# A nanobody on the surface of glutaredoxin-1

Let's begin with the patch of glutaredoxin-1 that our binder covered. On one side lay the target's T66 and the loop running on through S70 and P72. Strand residues R73, F80 and F81 formed the middle. Beyond them came a helix with acidic D85 and D86 near its start and A89 and A90 further along, while Y26 and K95 bordered the patch.

Here is the target: MNSKAFVDGLIKSNKVVVFSKSYCPYCHKAKAALETQNLKPGAMEWLEIENRPDCNEIQDYLQSITGGRSVPRVFINQKFFGGGDDTAAAAKNGKLAQLLKEAGAV

And here is the starting nanobody: QVQLQESGGGLVQAGGSLRLSCAASGRTFSIYDMGWFRQAPGKEREFVAAINRSGLITYDADSVKGRFAISRDNAKNTVYLQMNSLKPEDTAVYYCAARDDGDGYDSTRAYFYWGQGTQVTVSS

The predicted pose of the binder on its target:
């Protein structure tokens, strides 16, 4: 399975998808923000990519569809939402809760 | 890549208002998060405001909070900075900037594409 099929499959199959690296402070920021939301069990797929053999290929594909290859890359309802800063800001201003409700993730 | 051109600067009295525009050309504008920065003589370039690519999330520096508002019109490939209640301390060259990768909305290092700047001068 190539990286396009893998990434697209995750985004299609999950209400929230986060591509992450476990050591990344902005990834921790995104996770903290998402954990303030009462996500339904199974609504979020959180993928740590740093130890995957296909890590670079995943990041290259993410770059082609989102404009950037850095982590975190947060997808909600099959659409790219943003990184750690945007996720935290959206939690603070209520937009994250709204988007998660629209996605059926809460 | 994207090319950025600021406009709308000028001389304005303290308490007045000014609206800056930043026109983008080149690559698709909708993939860029946008920021405004400013630089007064003898000072480092400092963060003013940012807006993410969807327009849903905005950020502003504490020094301009409640006075400045960033917005974008993706159909016109333009980002705006509405500046109200201007103070002499707002006098600076204002730069539009774009980033397509990573976090760091308030860091100059996160932005790789910059306009040439427009002068704003606020008289007392």
């Amino acid at each position: 399975m190539n990286s396009k099929a893998f990434v697209d499959g995750l985004i299609k199959s999950n209400k929230v998808v986060v591509f992450s690296k476990s050591y990344c402070p902005y990834c921790h920021k995104a996770k903290a923000a998402l954990e303030t939301q009462n996500l339904k069990p199974g609504a979020m797929e959180w993928l740590e990519i740093e130890n995957r053999p296909d890590c670079n290929e995943i990041q290259d594909y993410l770059q082609s569809i989102t404009g950037g290859r850095s982590v975190p890359r947060v997808f909600i309802n099959q659409k790219f939402f943003g990184g750690g800063d945007d996720t935290a800001a959206a939690a603070k201003n209520g937009k994250l809760a709204q988007l998660l409700k629209e996605a059926g993730a809460v | 890549q994207v090319q950025l051109q600021e406009s709308g600067g000028g001389l304005v009295q303290a308490g007045g208002s000014l609206r800056l525009s930043c026109a983008a050309s080149g690559r698709t504008f909708s993939i860029y998060d946008m920021g405004w920065f400013r630089q007064a003589p003898g000072k480092e370039r400092e963060f003013v405001a940012a807006i993410n690519r969807s327009g849903l999330i905005t950020y502003d520096a504490d020094s301009v909070k409640g006075r400045f508002a960033i917005s974008r019109d993706n159909a016109k490939n333009t980002v705006y900075l509405q500046m109200n209640s201007l103070k002499p301390e707002d006098t600076a060259v204002y730069y539009c900037a774009a980033r397509d990768d990573g976090d760091g909305y308030d860091s100059t290092r996160a932005y790789f594409y910059w306009g040439q700047g427009t002068q704003v001068t606020v008289s007392s």

I'll number each chain sequentially, without an antibody numbering scheme. All the structures and outcomes here were computed; no affinity was measured. The nanobody met the target mainly through its CDR2 and CDR3 loops. Each trial made one mutation in the best design so far, which I'll call the baseline.

## CDR3, from the target's loop to its helix

The first trial was D101H, in CDR3, and the variant was predicted to be a worse binder than the baseline. The aspartate had formed a salt bridge with the target's R73, rested against G68, and hydrogen-bonded to S70 and the backbone of R69 and S70. Histidine instead lay against target F80 and G82, with a backbone hydrogen bond to R73, while binder Y105 lost its backbone bond to target D85. Apparently the new contacts did not repay the losses.

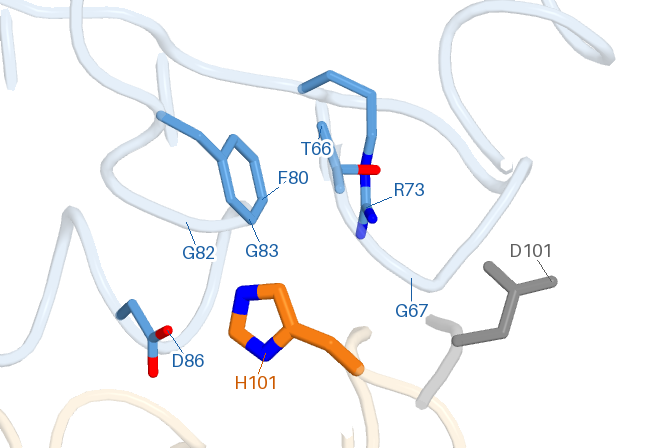
D101H, with the old side chain in gray, the new one in orange, and target residues including R73, F80 and G82 in blue. Here and below, any dashes link polar atoms that lie close in one sampled model; the discussion ignores those that don't recur across predictions.

Here's what D103S did in the prediction: it lowered affinity sharply. This CDR3 aspartate had nestled against the target's Y26, G83, G84 and D85, hydrogen-bonding to the backbone of the last two. With serine, the complex could not be modelled reliably. Backbone NH groups at the start of a helix welcome a carboxylate, which may explain why aspartate suited this spot despite the target's negative D85 nearby.

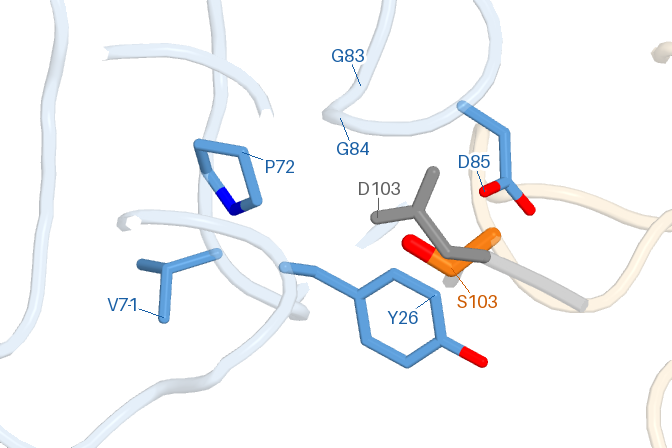
D103S beside target Y26, G83, G84 and D85.

## CDR2, along the helix and strands

Once Y59S was made, the binder was expected to grip far more loosely than the baseline. The tyrosine had lain across the target's D85 and A89, with hydrogen bonds to D86 and to the backbone of D85 and D86. The serine variant had no dependable placement. Serine kept a hydroxyl, but presumably lacked the reach to use it.

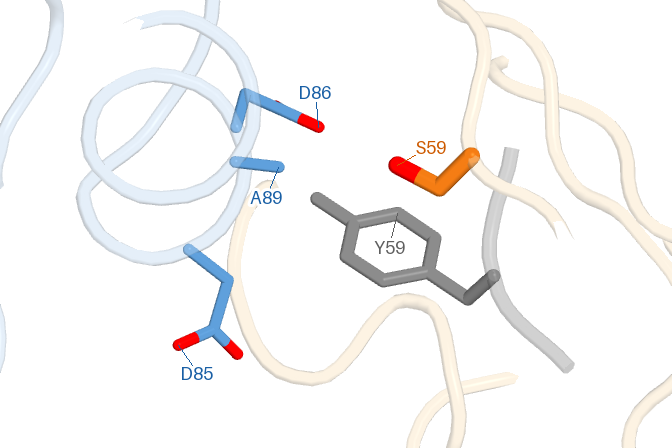
Y59S beside target D85, D86 and A89.

In silico, the R53H variant's affinity improved over the baseline. Arginine had hydrogen-bonded to the backbone of target T66 and leaned on F80, but its positive charge sat near the target's R73. Histidine kept the F80 contact and bonded to the backbone of F81 instead. Being mostly neutral, it probably eased the repulsion. R53H was carried forward into the new baseline.

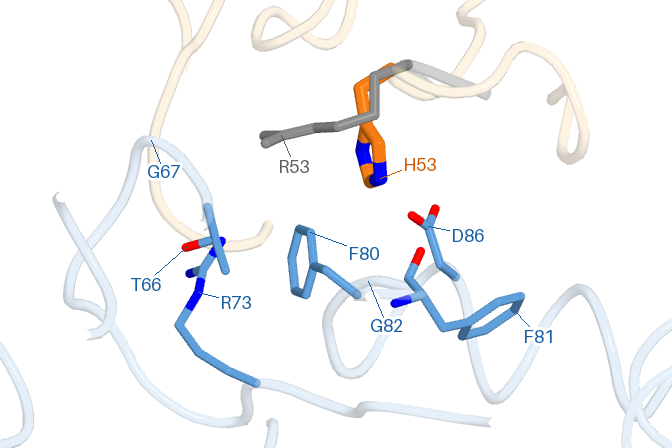
R53H among target T66, R73, F80 and F81.

For Y59L, the computation gave much weaker binding, and the nanobody found no convincing position on the target. Leucine offered a hydrophobic surface, but its side chain could not replace tyrosine's hydrogen bonds to target D85 and D86. That suggested greasy bulk alone was not enough here.

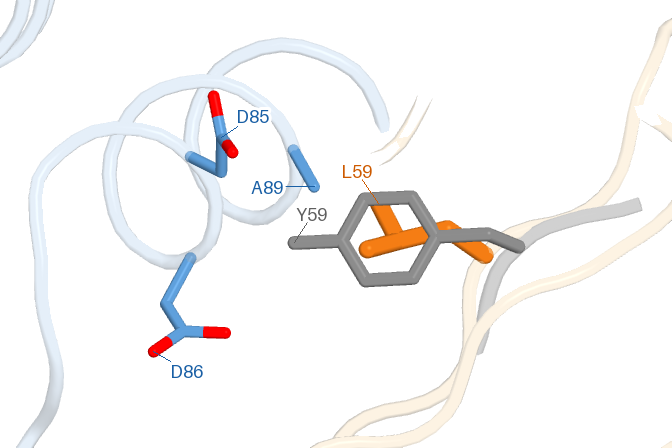
Y59L with target D85, D86 and A89.

The Y59H variant was expected to bind far more weakly than the baseline. Histidine only grazed the target's D85, D86 and A89, and binder Y105 lost its backbone hydrogen bond to target D85. Although aromatic and polar, this ring was probably too short to do tyrosine's job.

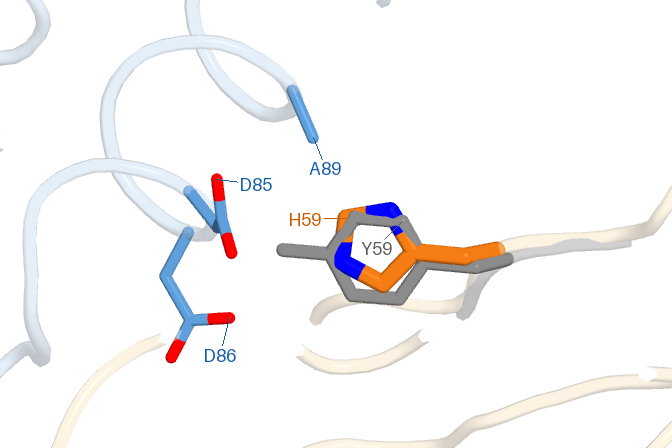
Y59H near target D85, D86 and A89.

With N52S, the nanobody was predicted to be a far worse binder than the baseline. Asparagine had pressed against the target's D86 and hydrogen-bonded to it, whereas serine hardly reached it. The effect seemed to spread: binder H53 lost its bond to target F81, and binder D101 let go of target G68 and R69. A new contact between binder D100 and target G67 evidently did not compensate.

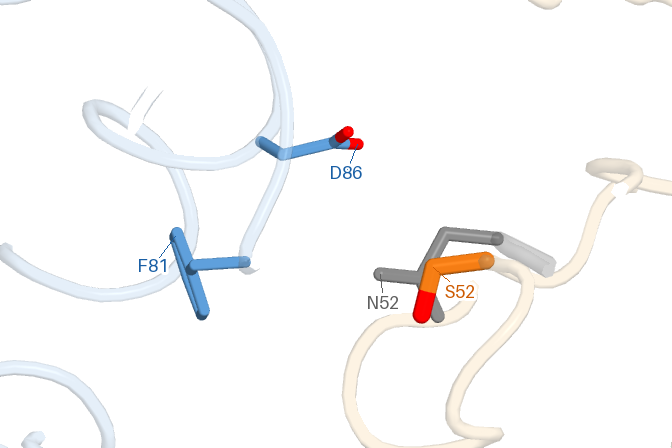
N52S beside target F81 and D86.

## Around the target's R73 and D85

What did D101E do to this binder? It lowered the predicted affinity. Glutamate kept the charge at this CDR3 position, yet retained only the hydrogen bond to the backbone of target R69. The R73 salt bridge and the contacts with G68 and S70 disappeared, so the extra methylene likely put the carboxylate out of register.

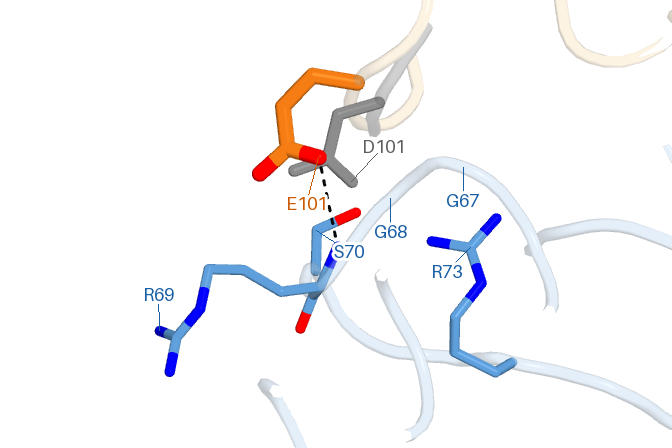
D101E with target G68, R69, S70 and R73.

When Y59S was tried again, now alongside H53, the modelled grip was far looser than the baseline's. Tyrosine's contacts with the target's D85, D86 and A89 again gave way to an uncertain complex. The change at binder position 53 had not made this CDR2 ring dispensable.

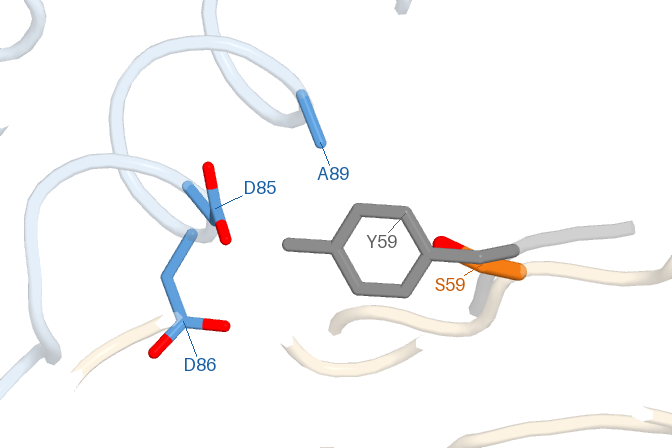
Y59S facing target D85, D86 and A89.

In silico, the Y105L variant's affinity declined steeply relative to the baseline. This CDR3 tyrosine had rested on target D85 and made a backbone hydrogen bond to it. With leucine, no trustworthy arrangement emerged. Perhaps a branched, wholly nonpolar side chain made a poor neighbour for that carboxylate.

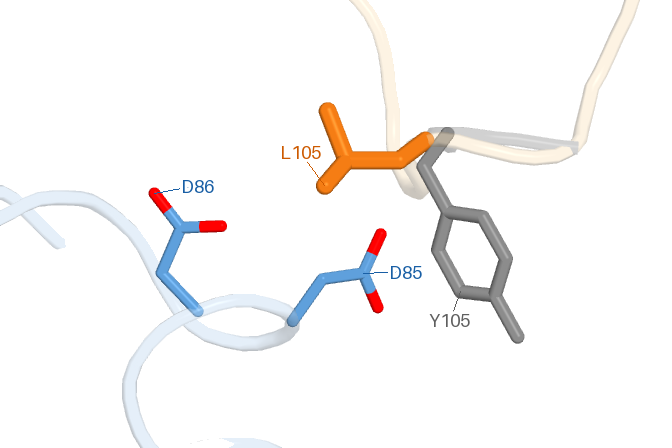
The Y105L variant laid onto the earlier design's pose, beside target D85 and D86.

For G104S, the computed result was much weaker binding. The glycine, also in CDR3, had made a backbone hydrogen bond to target D85, and the serine variant could not be placed with confidence. Glycine fits tight spaces and allows unusual backbone angles; either could have mattered here.

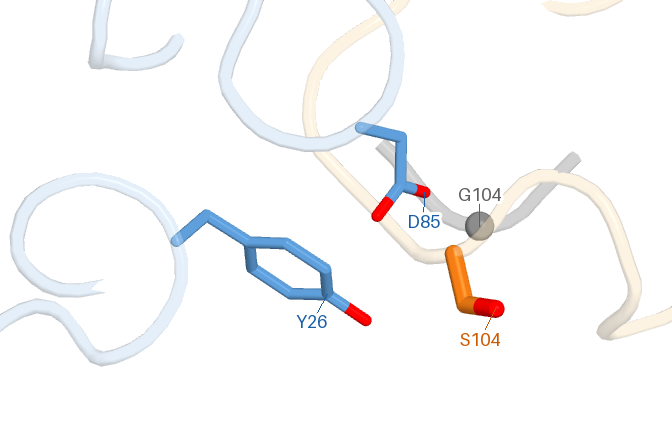
G104S near target Y26 and D85.

Next came D103M, which was expected to bind far more weakly than the baseline. Methionine merely brushed the target's Y26, giving up aspartate's hold on the start of the helix. Binder N52 and G104 also lost their hydrogen bonds to target D86 and D85, and binder D101 its salt bridge to target R73. Together with the serine result, this suggested that the aspartate anchored the surrounding interface.

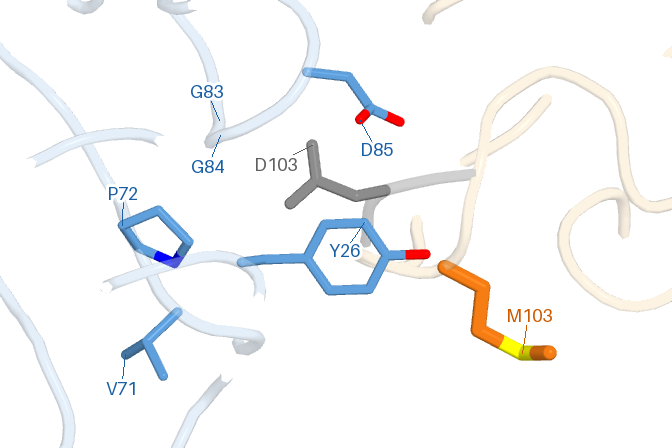
D103M among target Y26, G83, G84 and D85.

## Around the target's F80 and F81

The L56E variant was predicted to be a far worse binder than the baseline. This CDR2 leucine had only skimmed the target's K95 and L99, yet glutamate left the binding geometry unresolved. You might have pictured a salt bridge to that lysine, and such light contacts did not explain so large a loss.

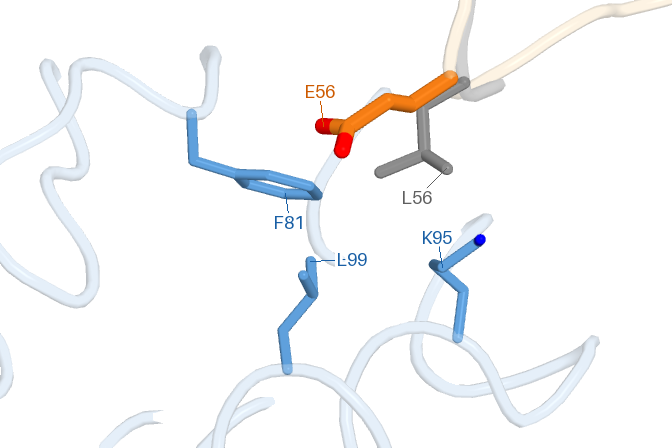
L56E with target F81, K95 and L99.

Here's what D101N did: it raised the predicted affinity. The CDR3 aspartate's salt bridge and its contacts with target G68 through S70 were gone. Asparagine instead hydrogen-bonded to the target's R73 and the backbone of T66, and settled against F80. Binder G102 and Y105 lost their backbone bonds to target S70 and D85, so the amide's new fit apparently outweighed several losses. D101N joined R53H in the baseline.

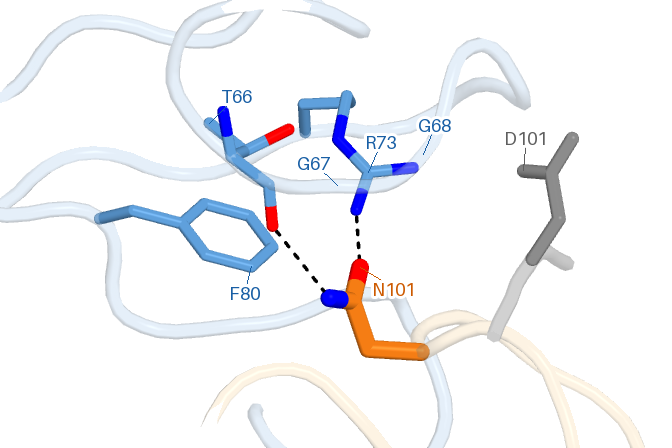
D101N, with the old binder laid onto the new pose, near target T66, R73 and F80.

## CDR2 and the target's D86

Once Y59R was made, the binder was expected to hold on far more loosely than the baseline. Arginine formed a salt bridge with target D86 and still lay against D85, bonding to its backbone. But tyrosine's contact with A89 and its bond to the D86 backbone were missing. Complementary charge seemed a poor substitute for the ring's fit.

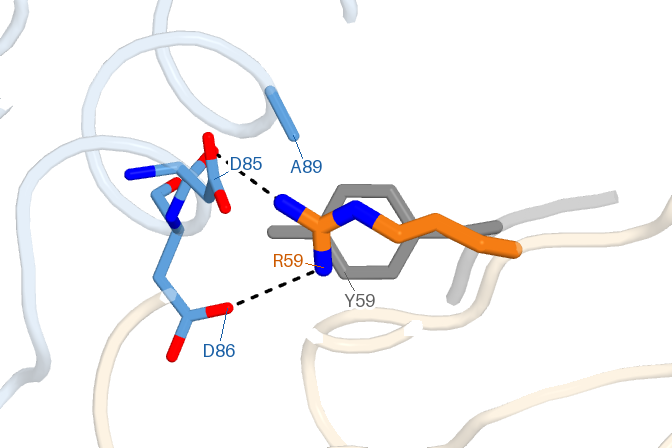
Y59R beside target D85, D86 and A89.

N52S then returned on this newer baseline, and its affinity in silico fell sharply. Serine again scarcely met target D86, where asparagine had made a hydrogen bond, and binder L56 lost its contact with target K95. Seeing this in both backgrounds strengthened the case that the amide's reach mattered.

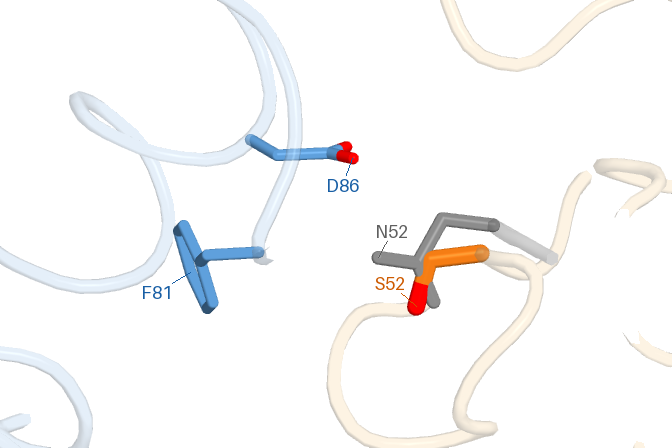
N52S with target F81 and D86.

For I57G, the computation gave much weaker binding. Isoleucine had fitted against the target's F81, D86 and A90, whereas glycine made no lasting contact. Removing the side chain probably uncovered a largely hydrophobic patch, and may also have loosened CDR2.

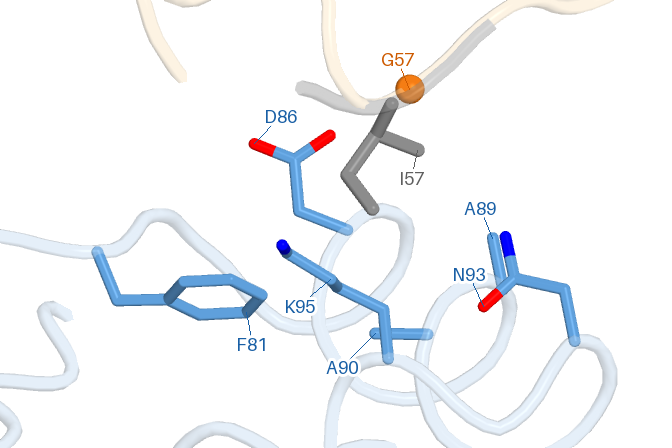
I57G among target F81, D86, A90 and K95.

## CDR3 at the target's D85 and S70

The Y105N variant was expected to bind more weakly than the baseline. Asparagine replaced the ring's packing against target D85 with a hydrogen bond, and binder D33 no longer sat close to the like charge of target D86. Both changes sound helpful, so I would infer that tyrosine's broad surface was worth more.

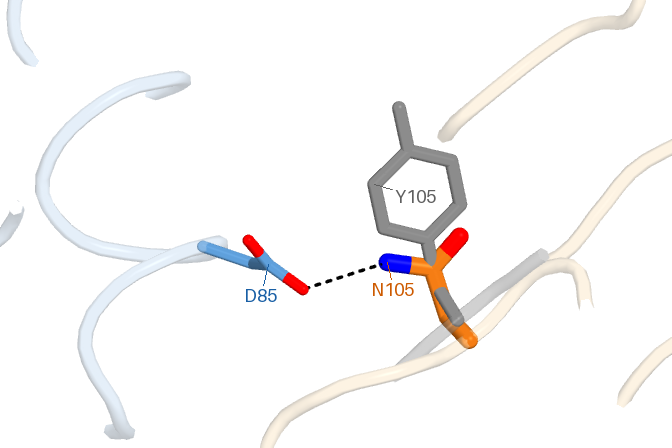
Y105N beside target D85.

With G102Y, the nanobody was predicted to be a far worse binder than the baseline. Tyrosine lay against target S70, which glycine had only grazed. However, binder N101 lost its hydrogen bond to target R73, and binder L56 its contact with target K95. The added bulk seemed to gain a local contact by displacing others.

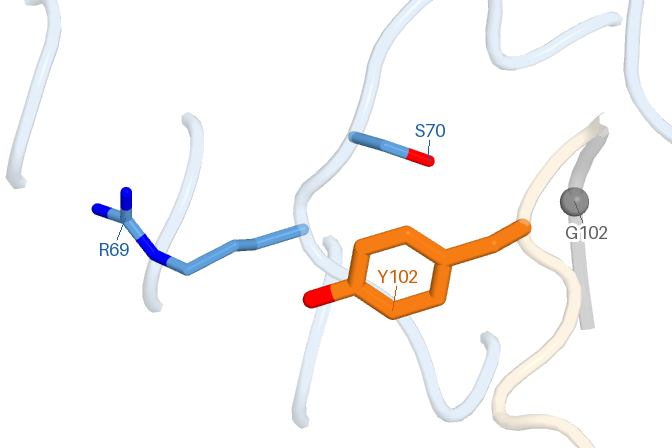
G102Y near target R69 and S70.

## The interface as a whole

The best design carried R53H and D101N, and it was predicted to bind far better than the starting nanobody, with a confidently modelled interface.

Here is its sequence: QVQLQESGGGLVQAGGSLRLSCAASGRTFSIYDMGWFRQAPGKEREFVAAINHSGLITYDADSVKGRFAISRDNAKNTVYLQMNSLKPEDTAVYYCAARDNGDGYDSTRAYFYWGQGTQVTVSS

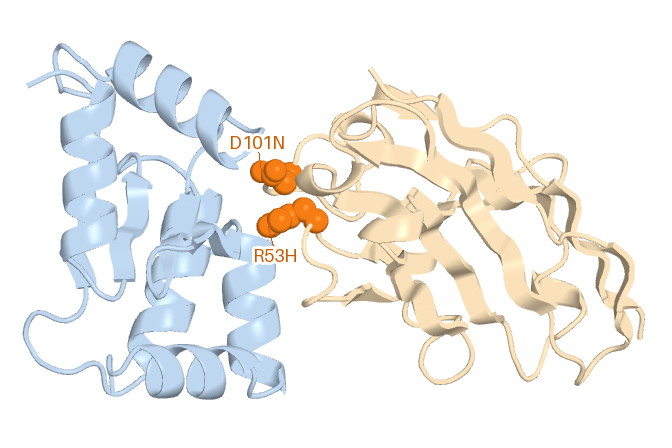
The final complex, with the target in pale blue, the binder in pale orange, and the R53H and D101N side chains as orange spheres.

So what did this target want? Near its R73 and F80, the predictions favored compact, polar, largely neutral side chains: histidine at binder position 53 and asparagine at 101. The fit was specific, since histidine and glutamate at 101 both fell short of aspartate.

Along the target's helix, they favored keeping the binder residues that carried the interface. These were the D103 carboxylate against the helix's backbone, the N52 amide reaching target D86, and Y59 supplying both a ring and a hydroxyl. Binder Y105 added an aromatic surface over target D85, while hydrophobic L56 and I57 covered the region around target F81, A90 and K95.

Finally, the predictions argued against shortening those side chains, putting an acid at binder position 56, or enlarging the glycines at 102 and 104. Even beside the target's charged residues, they tended to favor close fit and well-placed hydrogen bonds over simply supplying an opposite charge.